The target was a transglycosylase SLT domain-containing protein from Actinomycetota.

Target sequence: MRELTLPLQHDDVIRQQAAAKHLDPSLIAAVIYAESRFRNQESHAGALGLMQITPQTAHVIARLSGGTQFVIGDLSNPDINIRYGAYYLRYLLHRYHGNEVAALAAYNAGLHVVDRWGGSELDLGAIGFPETRAYVAEVFEKRQEYRDKYADELGIH

Starting minibinder sequence: MKKEELKEILEEAAHFRFKPSKEFKKAYFKEIKKDLTKEDKEFLKENVEKVKLKSDPEELKTEIGKKQQKEIEENKKEFVKILKED

Modelled complex:
């Protein structure tokens, strides 16, 4: 198994973005783990970096945030990648009225299917795709592990 | 279904934010299809070619940009195929 340890990198950026977006920094770390295992790489489908953001998704995020045009290569930069992913996670949490199951399912599977499955009322059992259900469960498990092991690095007290 | 919602479906169907399996993509497209009327499907099929990677022309020439554009075109084809079934 490649994932015998619990990696942590860019904890300063994670703390900064968590503070800026009013997010739990361990949640950001857990999403990075679930998406890339903290490996700064391109997926086969063209998703980029630690939080696995496609150029199209980054363009949408930039438009929603009132931000500037991005360059595709910027998504390989951990600071920019985490900033975009944290923004999108915050946006999804707002959309689903704080329902973390719905927000994480939408991060993985997209908004439309989550809205069909229950939207802000979605629970784990109502997720229609086994892969998405496993993703959400993994993020919750890793959030607790990051809180347990890296509280100081993530600024959790 | 409202035309703006159908446009959002087109964007979502063309762009996956992480590395889905072929099985995931097929399940996703079939799930989306369940709420579509015949008129909705016609609207989507007529407008699918309008979905493009929105980026600088220079970025579209990079290997990353070319790869993303190919993925978008593949997803559009798969979605249209699913829309035409049944």
């Amino acid at each position: 198994m490649r994932e015998l340890t619990l990696p942590l990198q860019h904890d300063d950026v994670i703390r900064q973005q968590a503070a800026a977006k009013h997010l739990d920094p361990s949640l950001i770390a857990a999403v990075i783990y679930a998406e890339s295992r903290f490996r700064n790489q391109e997926s086969h489908a063209g998703a980029l970096g630690l939080m696995q953001i496609t150029p199209q998704t980054a363009h949408v995020i930039a438009r929603l945030s009132g931000g500037t045009q991005f360059v595709i290569g910027d998504l390989s930069n951990p600071d920019i990648n985490i900033r975009y992913g944290a923004y999108y996670l915050r946006y999804l949490l707002h959309r689903y009225h704080g329902n973390e199951v719905a927000a994480l399912a939408a991060y993985n599977a997209g908004l439309h299917v989550v809205d069909r499955w229950g939207g802000s009322e979605l629970d784990l059992g109502a997720i229609g795709f086994p892969e998405t259900r496993a993703y959400v469960a993994e993020v919750f498990e890793k959030r607790q592990e990051y809180r347990d092991k890296y509280a100081d690095e993530l600024g959790i007290h | 279904m409202k035309k703006e919602e159908l446009k959002e479906i087109l964007e979502e169907a063309a762009h996956f934010r992480f590395k889905p399996s072929k099985e995931f993509k097929k399940a996703y497209f079939k799930e989306i299809k369940k709420d579509l009327t015949k008129e909705d499907k016609e609207f989507l099929k007529e407008n699918v070619e309008k979905v493009k990677l929105k980026s600088d022309p220079e970025e579209l020439k990079t290997e990353i940009g070319k790869k993303q554009q190919k993925e978008i075109e593949e997803n559009k084809k798969e979605f249209v195929k699913i829309l035409k079934e049944d």

All structures and binding effects described here were predicted by computation, not measured.

The first candidate carried E31W/L53Q/E59Y/Q68A. Binder Glu31 had formed a salt bridge with target Arg116 and a hydrogen bond to target Trp117, while binder Leu53, Glu59 and Gln68 lay against the target's Pro55/Ile72 patch. The result was likely a poorer binder than the starting design, which remained the current lead. It could not be placed reliably on the target, leaving the cause unclear.

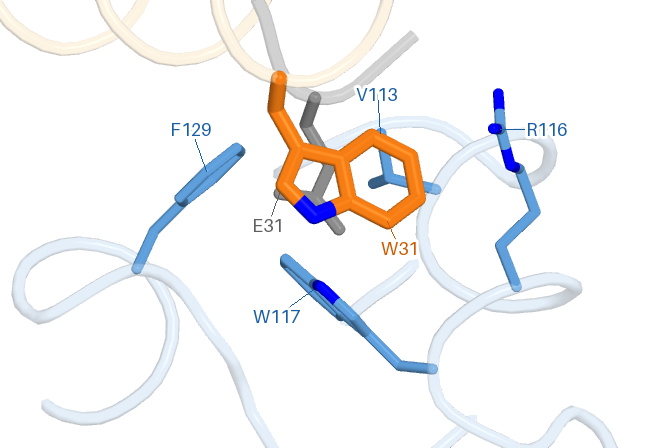
E31W is shown near Arg116 and Trp117, with the old side chain gray, the new one orange and target residues blue. Throughout, dashed lines are the polar contacts of just the one model drawn; some don't hold up in repeat predictions, and the text doesn't count them.

A27L enlarged a binder helix 2 residue that rested on target Phe129. The predicted binding outlook was positive, and the edit was kept. Leucine met the same ring, and binder Glu31 gained contact with target Trp117, suggesting a snugger fit of this helix.

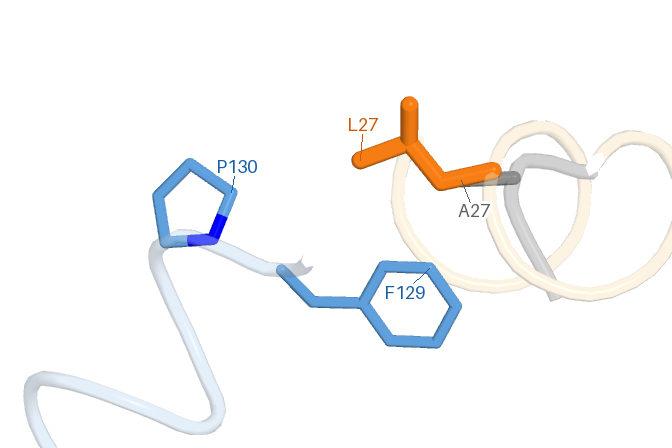
A27L is shown beside target Phe129 and Pro130.

K19G/F24M/S55L/I64L replaced a loop lysine bonded to the target's Glu35 backbone, a phenylalanine on target Ala109, Phe129 and Glu131, and two residues near target Ile72. Introducing these edits raised predicted affinity, and all were retained. Binder Met24 lay against target Asn108 and Ala109, and binder Leu55 covered target His59 and Ile72, which serine had only grazed. Added nonpolar contact may have helped, although no edit was isolated.

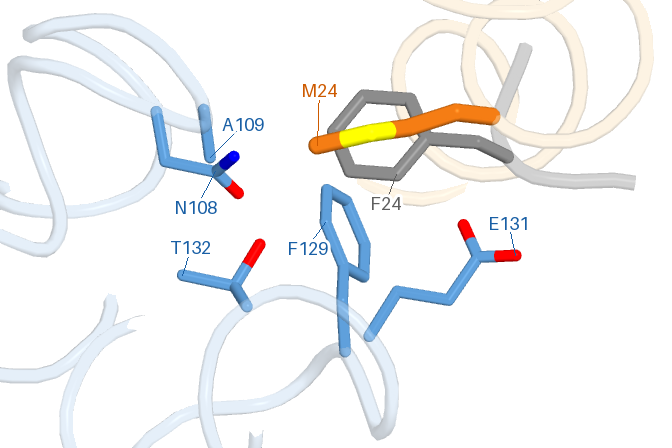
F24M is shown among target Asn108, Ala109, Phe129 and Glu131.

E12Y/Y28W/E31V/K67R altered binder residues touching target His112, Phe129, Arg116 and Glu42, respectively. This was likely a weaker binder than the current lead. Binder Trp28 gained a hydrogen bond to the target's Ala109 backbone, but the glutamates' bonds to target Leu111, His112, Arg116 and Trp117 disappeared, probably outweighing that gain.

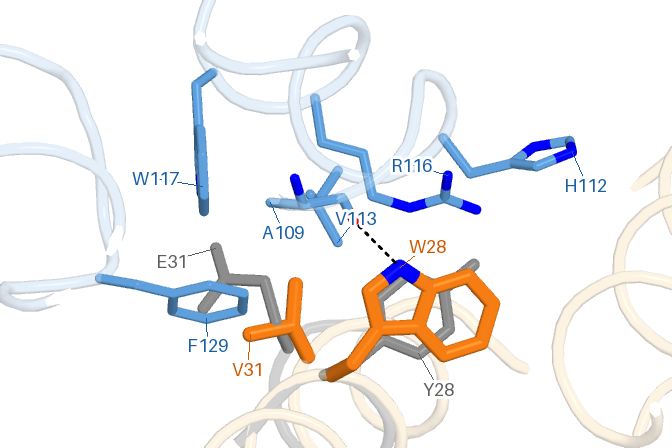
E31V and Y28W are shown with target Ala109, Val113, Arg116 and Phe129.

E8D/P20K/L27A/Q68L changed binder residues beside target His112, Ala45, Phe129 and Pro55, respectively. The computed outlook was favorable, and this became the current lead, with alanine restored at position 27. The binder shifted, its Arg17 gaining a salt bridge to target Glu35 and its Glu12 a hydrogen bond to target His112. Binder Leu68 plausibly suited the nonpolar ring of target Pro55, but the benefit could not be assigned to one edit.

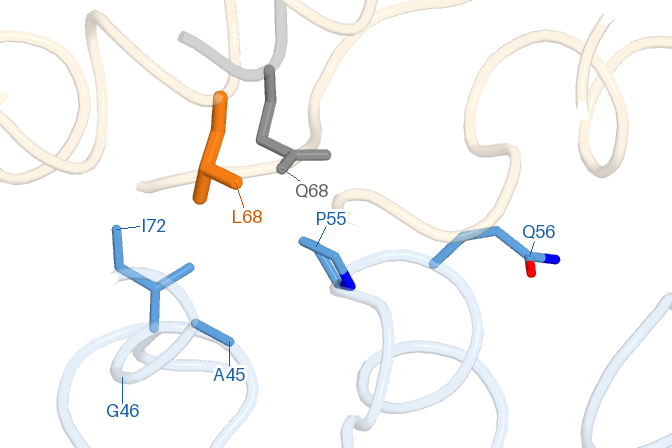
Q68L is shown near target Gly46, Pro55 and Ile72.

E12D/L68H shortened the binder's helix 1 glutamate, bonded to target Leu111 and His112, and replaced the leucine on target Pro55. These edits sharply lowered predicted affinity. Binder Asp12 still bonded to target His112 but lost the Leu111 backbone, suggesting that charge could not substitute for reach. Binder His68 touched more of the target, although its polarity may also have been costly.

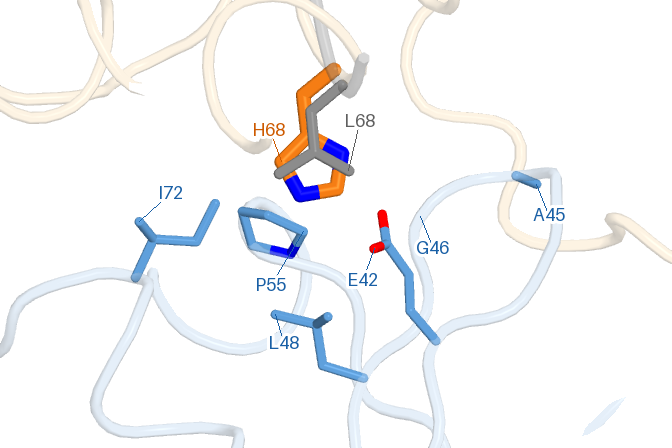
L68H is shown against target Gly46, Pro55 and Ile72.

E12S/R17N/E31F/G65L replaced the binder's partners for target Leu111, Glu35 and Arg116, plus a glycine without stable target contact. The candidate was likely a far poorer binder than the current lead. Binder Asn17 and Phe31 still touched the target, but their predecessors' salt bridges were gone, and binder Ser12 only grazed it. Losing several polar anchors together was the probable cause.

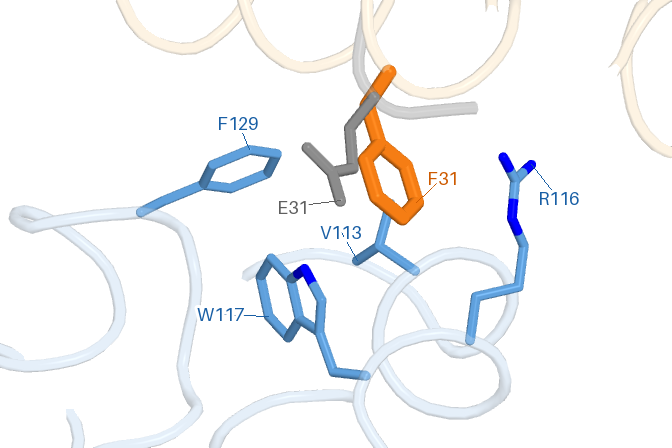
E31F is shown with target Val113, Arg116 and Trp117.

F16Y/K34T changed a loop phenylalanine that skimmed target Ala109 and a lysine close to the like-charged target Arg116. The predicted outlook was neutral, and neither edit was adopted. Binder Tyr16 bonded to the target's Ala109 backbone and threonine removed the charge conflict, but binder Arg17 lost its bond to target Tyr107, perhaps offsetting these gains.

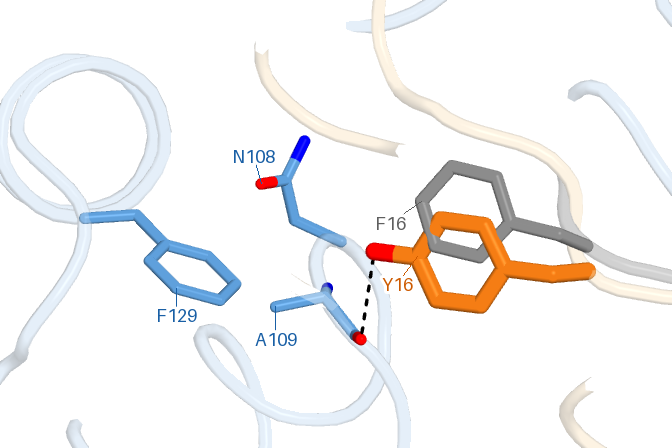
F16Y is shown beside target Asn108, Ala109 and Phe129.

E12F/R17W/E31W/E59I put hydrophobic residues in place of charged ones bonded to target Leu111, Glu35, Arg116 and Ile72, respectively. Introducing them greatly reduced modelled affinity. Binder Trp17 found no lasting contact, and the others retained packing without hydrogen bonds. Bulk apparently could not replace polar pairing.

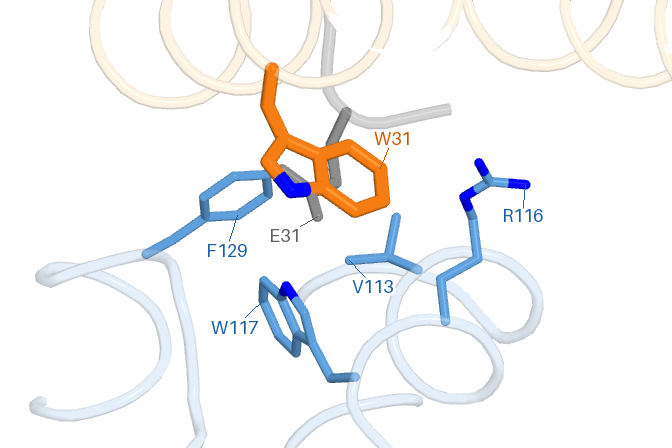
E31W is shown among target Val113, Arg116, Trp117 and Phe129.

F16Y/K54P altered two binder loop residues, one grazing target Ala109 and one resting on target His59. This was likely a better binder than the current lead and replaced it. The tyrosine again bonded to the target's Ala109 backbone, this time with the bond from binder Arg17 to target Tyr107 intact. Binder Pro54 met both target Pro55 and His59 and may have stiffened its own loop.

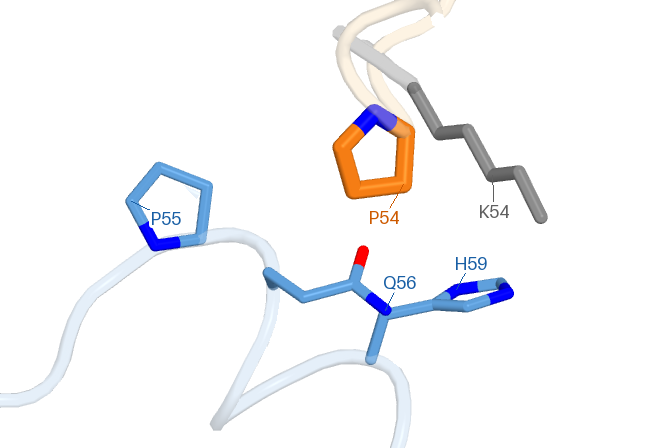
K54P is shown near target Pro55, Gln56 and His59.

G19L/Y28W enlarged a loop glycine near target Ala45 and a tyrosine on target Val113 and Phe129. The computed outlook was strongly negative. Leucine added no contact, while tryptophan kept the packing and bonded to target Ala109, so their own contacts did not explain the drop. Binder Phe18 lost contact with target Pro55, hinting at a disturbed loop.

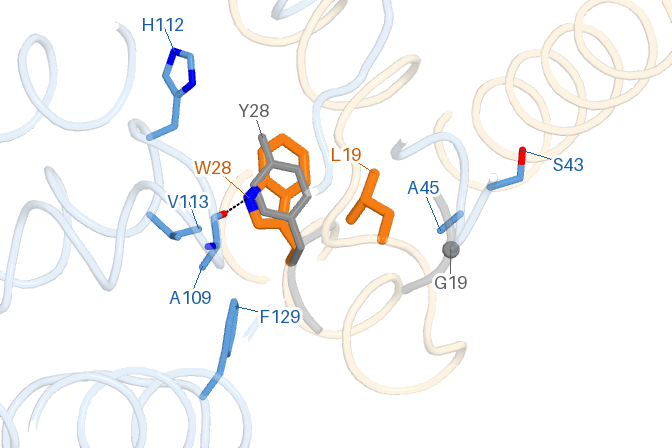
Y28W and G19L are shown with target Ala45, Ala109, Val113 and Phe129.

E31F alone replaced the binder glutamate bonded to target Arg116 and Trp117. It lowered predicted affinity. Phenylalanine lay against both residues, as well as target Val113 and Phe129, but lost the salt bridge and hydrogen bonds. This was the most direct evidence that the site preferred a carboxylate to a nonpolar ring.

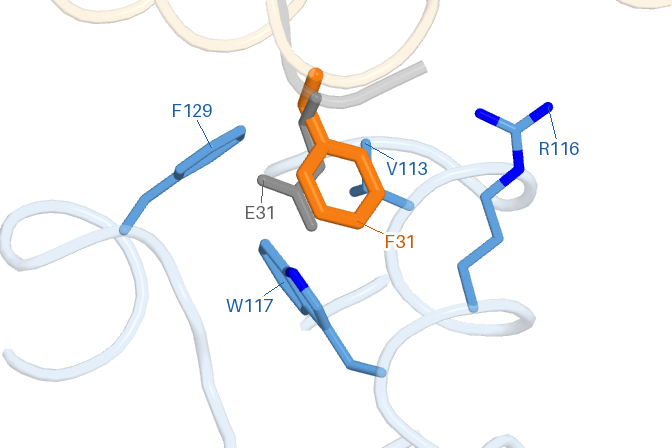
E31F is shown against target Val113, Arg116, Trp117 and Phe129.

F18I/E71F changed a loop phenylalanine spanning target Ala45, Gly46 and Pro55, and a helix 5 glutamate on target Ala45. The result was likely a much weaker binder than the current lead. Binder Ile18 made no persistent contact, while binder Phe71 reached target Gly46. The shorter, branched isoleucine probably could not cover the surface that the ring had.

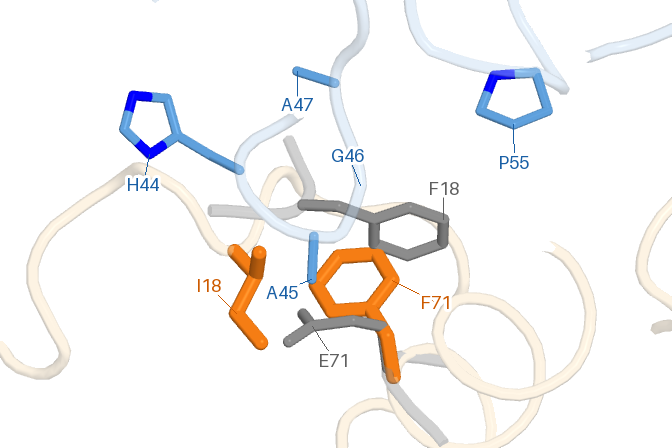
F18I and E71F are shown near target Ala45, Gly46 and Pro55.

I9M/R17L/M24V/I32V replaced the arginine paired with target Glu35, the methionine on target Asn108, Ala109 and Glu131, and two isoleucines near target His112. The predicted outlook was very unfavorable. Binder Leu17 disengaged, and binder Val24 retained only target Glu131. Lost charge pairing and reduced reach may both have contributed.

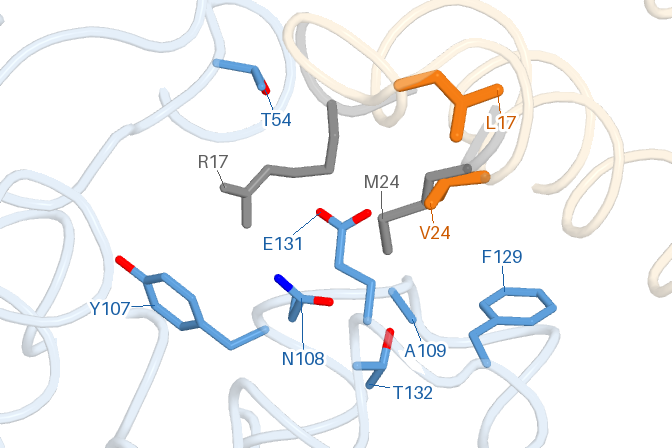
M24V and R17L are shown with target Tyr107, Asn108, Ala109 and Glu131.

H15L/Y16I/R17L/E71V changed binder residues contacting target Gln56, Ala109, Glu35 and Ala45, respectively. Introducing them cut expected affinity steeply. Binder Leu15 and Val71 preserved their contacts, but the loop lost its salt bridge and its bonds to the target's Tyr107 and Ala109 backbone, which probably explained the decline.

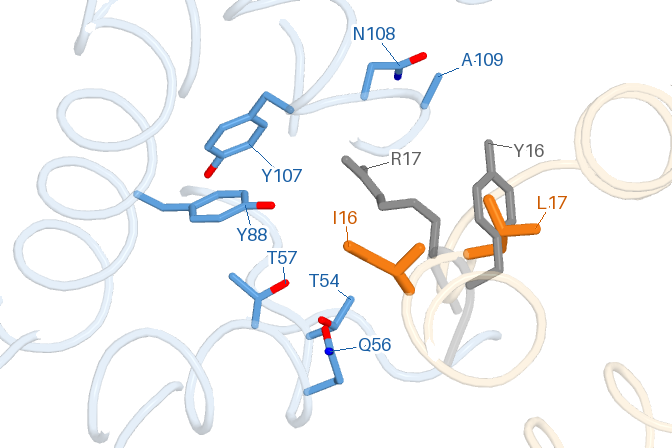
Y16I and R17L are shown among target Thr54, Tyr88, Tyr107 and Ala109.

E12T/E31T/K34E/P54N replaced the glutamates bonded to target His112 and Arg116, the lysine near that arginine, and the proline on target Pro55 and His59. This was likely a far poorer binder than the current lead. Binder Glu34 formed a salt bridge with target Arg116, and binder Asn54 a backbone hydrogen bond to target His59. These apparently could not compensate for threonines that kept none of the glutamates' bonds.

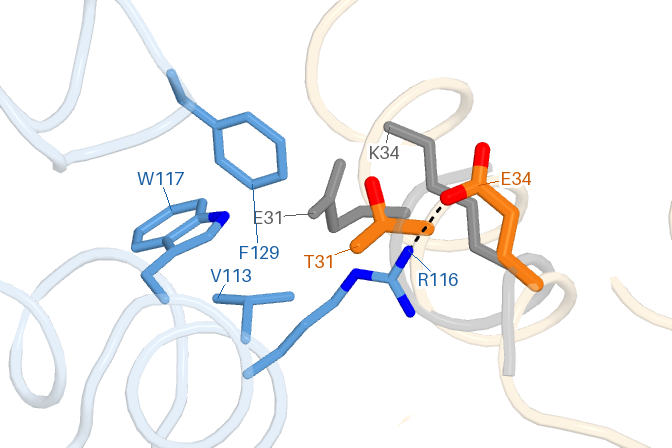
E31T and K34E are shown beside target Val113, Arg116 and Trp117.

The best design overall was the F16Y/K54P candidate, predicted to bind far better than the start and modelled with a confident interface. Its accumulated edits were E8D/F16Y/K19G/P20K/F24M/K54P/S55L/I64L/Q68L.

Final sequence: MKKEELKDILEEAAHYRFGKSKEMKKAYFKEIKKDLTKEDKEFLKENVEKVKLPLDPEELKTELGKKLQKEIEENKKEFVKILKED

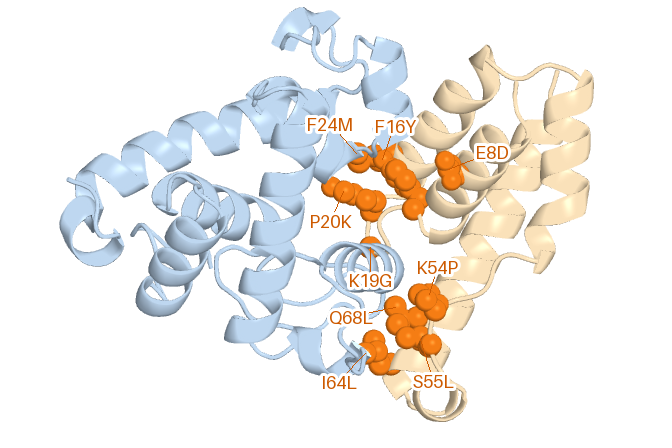
The final complex is shown with the target pale blue, the binder pale orange and side chains differing from the start as orange spheres.

The predictions favored three charged binder anchors: Glu12 reaching the target's Leu111 and His112 backbone, Arg17 pairing with target Glu35, and Glu31 engaging target Arg116 and Trp117. Of these, only Glu31 was tested alone. Around them, the preferred combination placed binder Tyr16 and Met24 at target Ala109, an aromatic binder Phe18 beside a flexible Gly19, and nonpolar binder Pro54, Leu55 and Leu68 over target Pro55, His59 and Ile72. The predictions argued against shortening the anchors or exchanging them for hydrophobic bulk and, less conclusively, against removing the ring at binder position 18 or enlarging positions 19 and 28.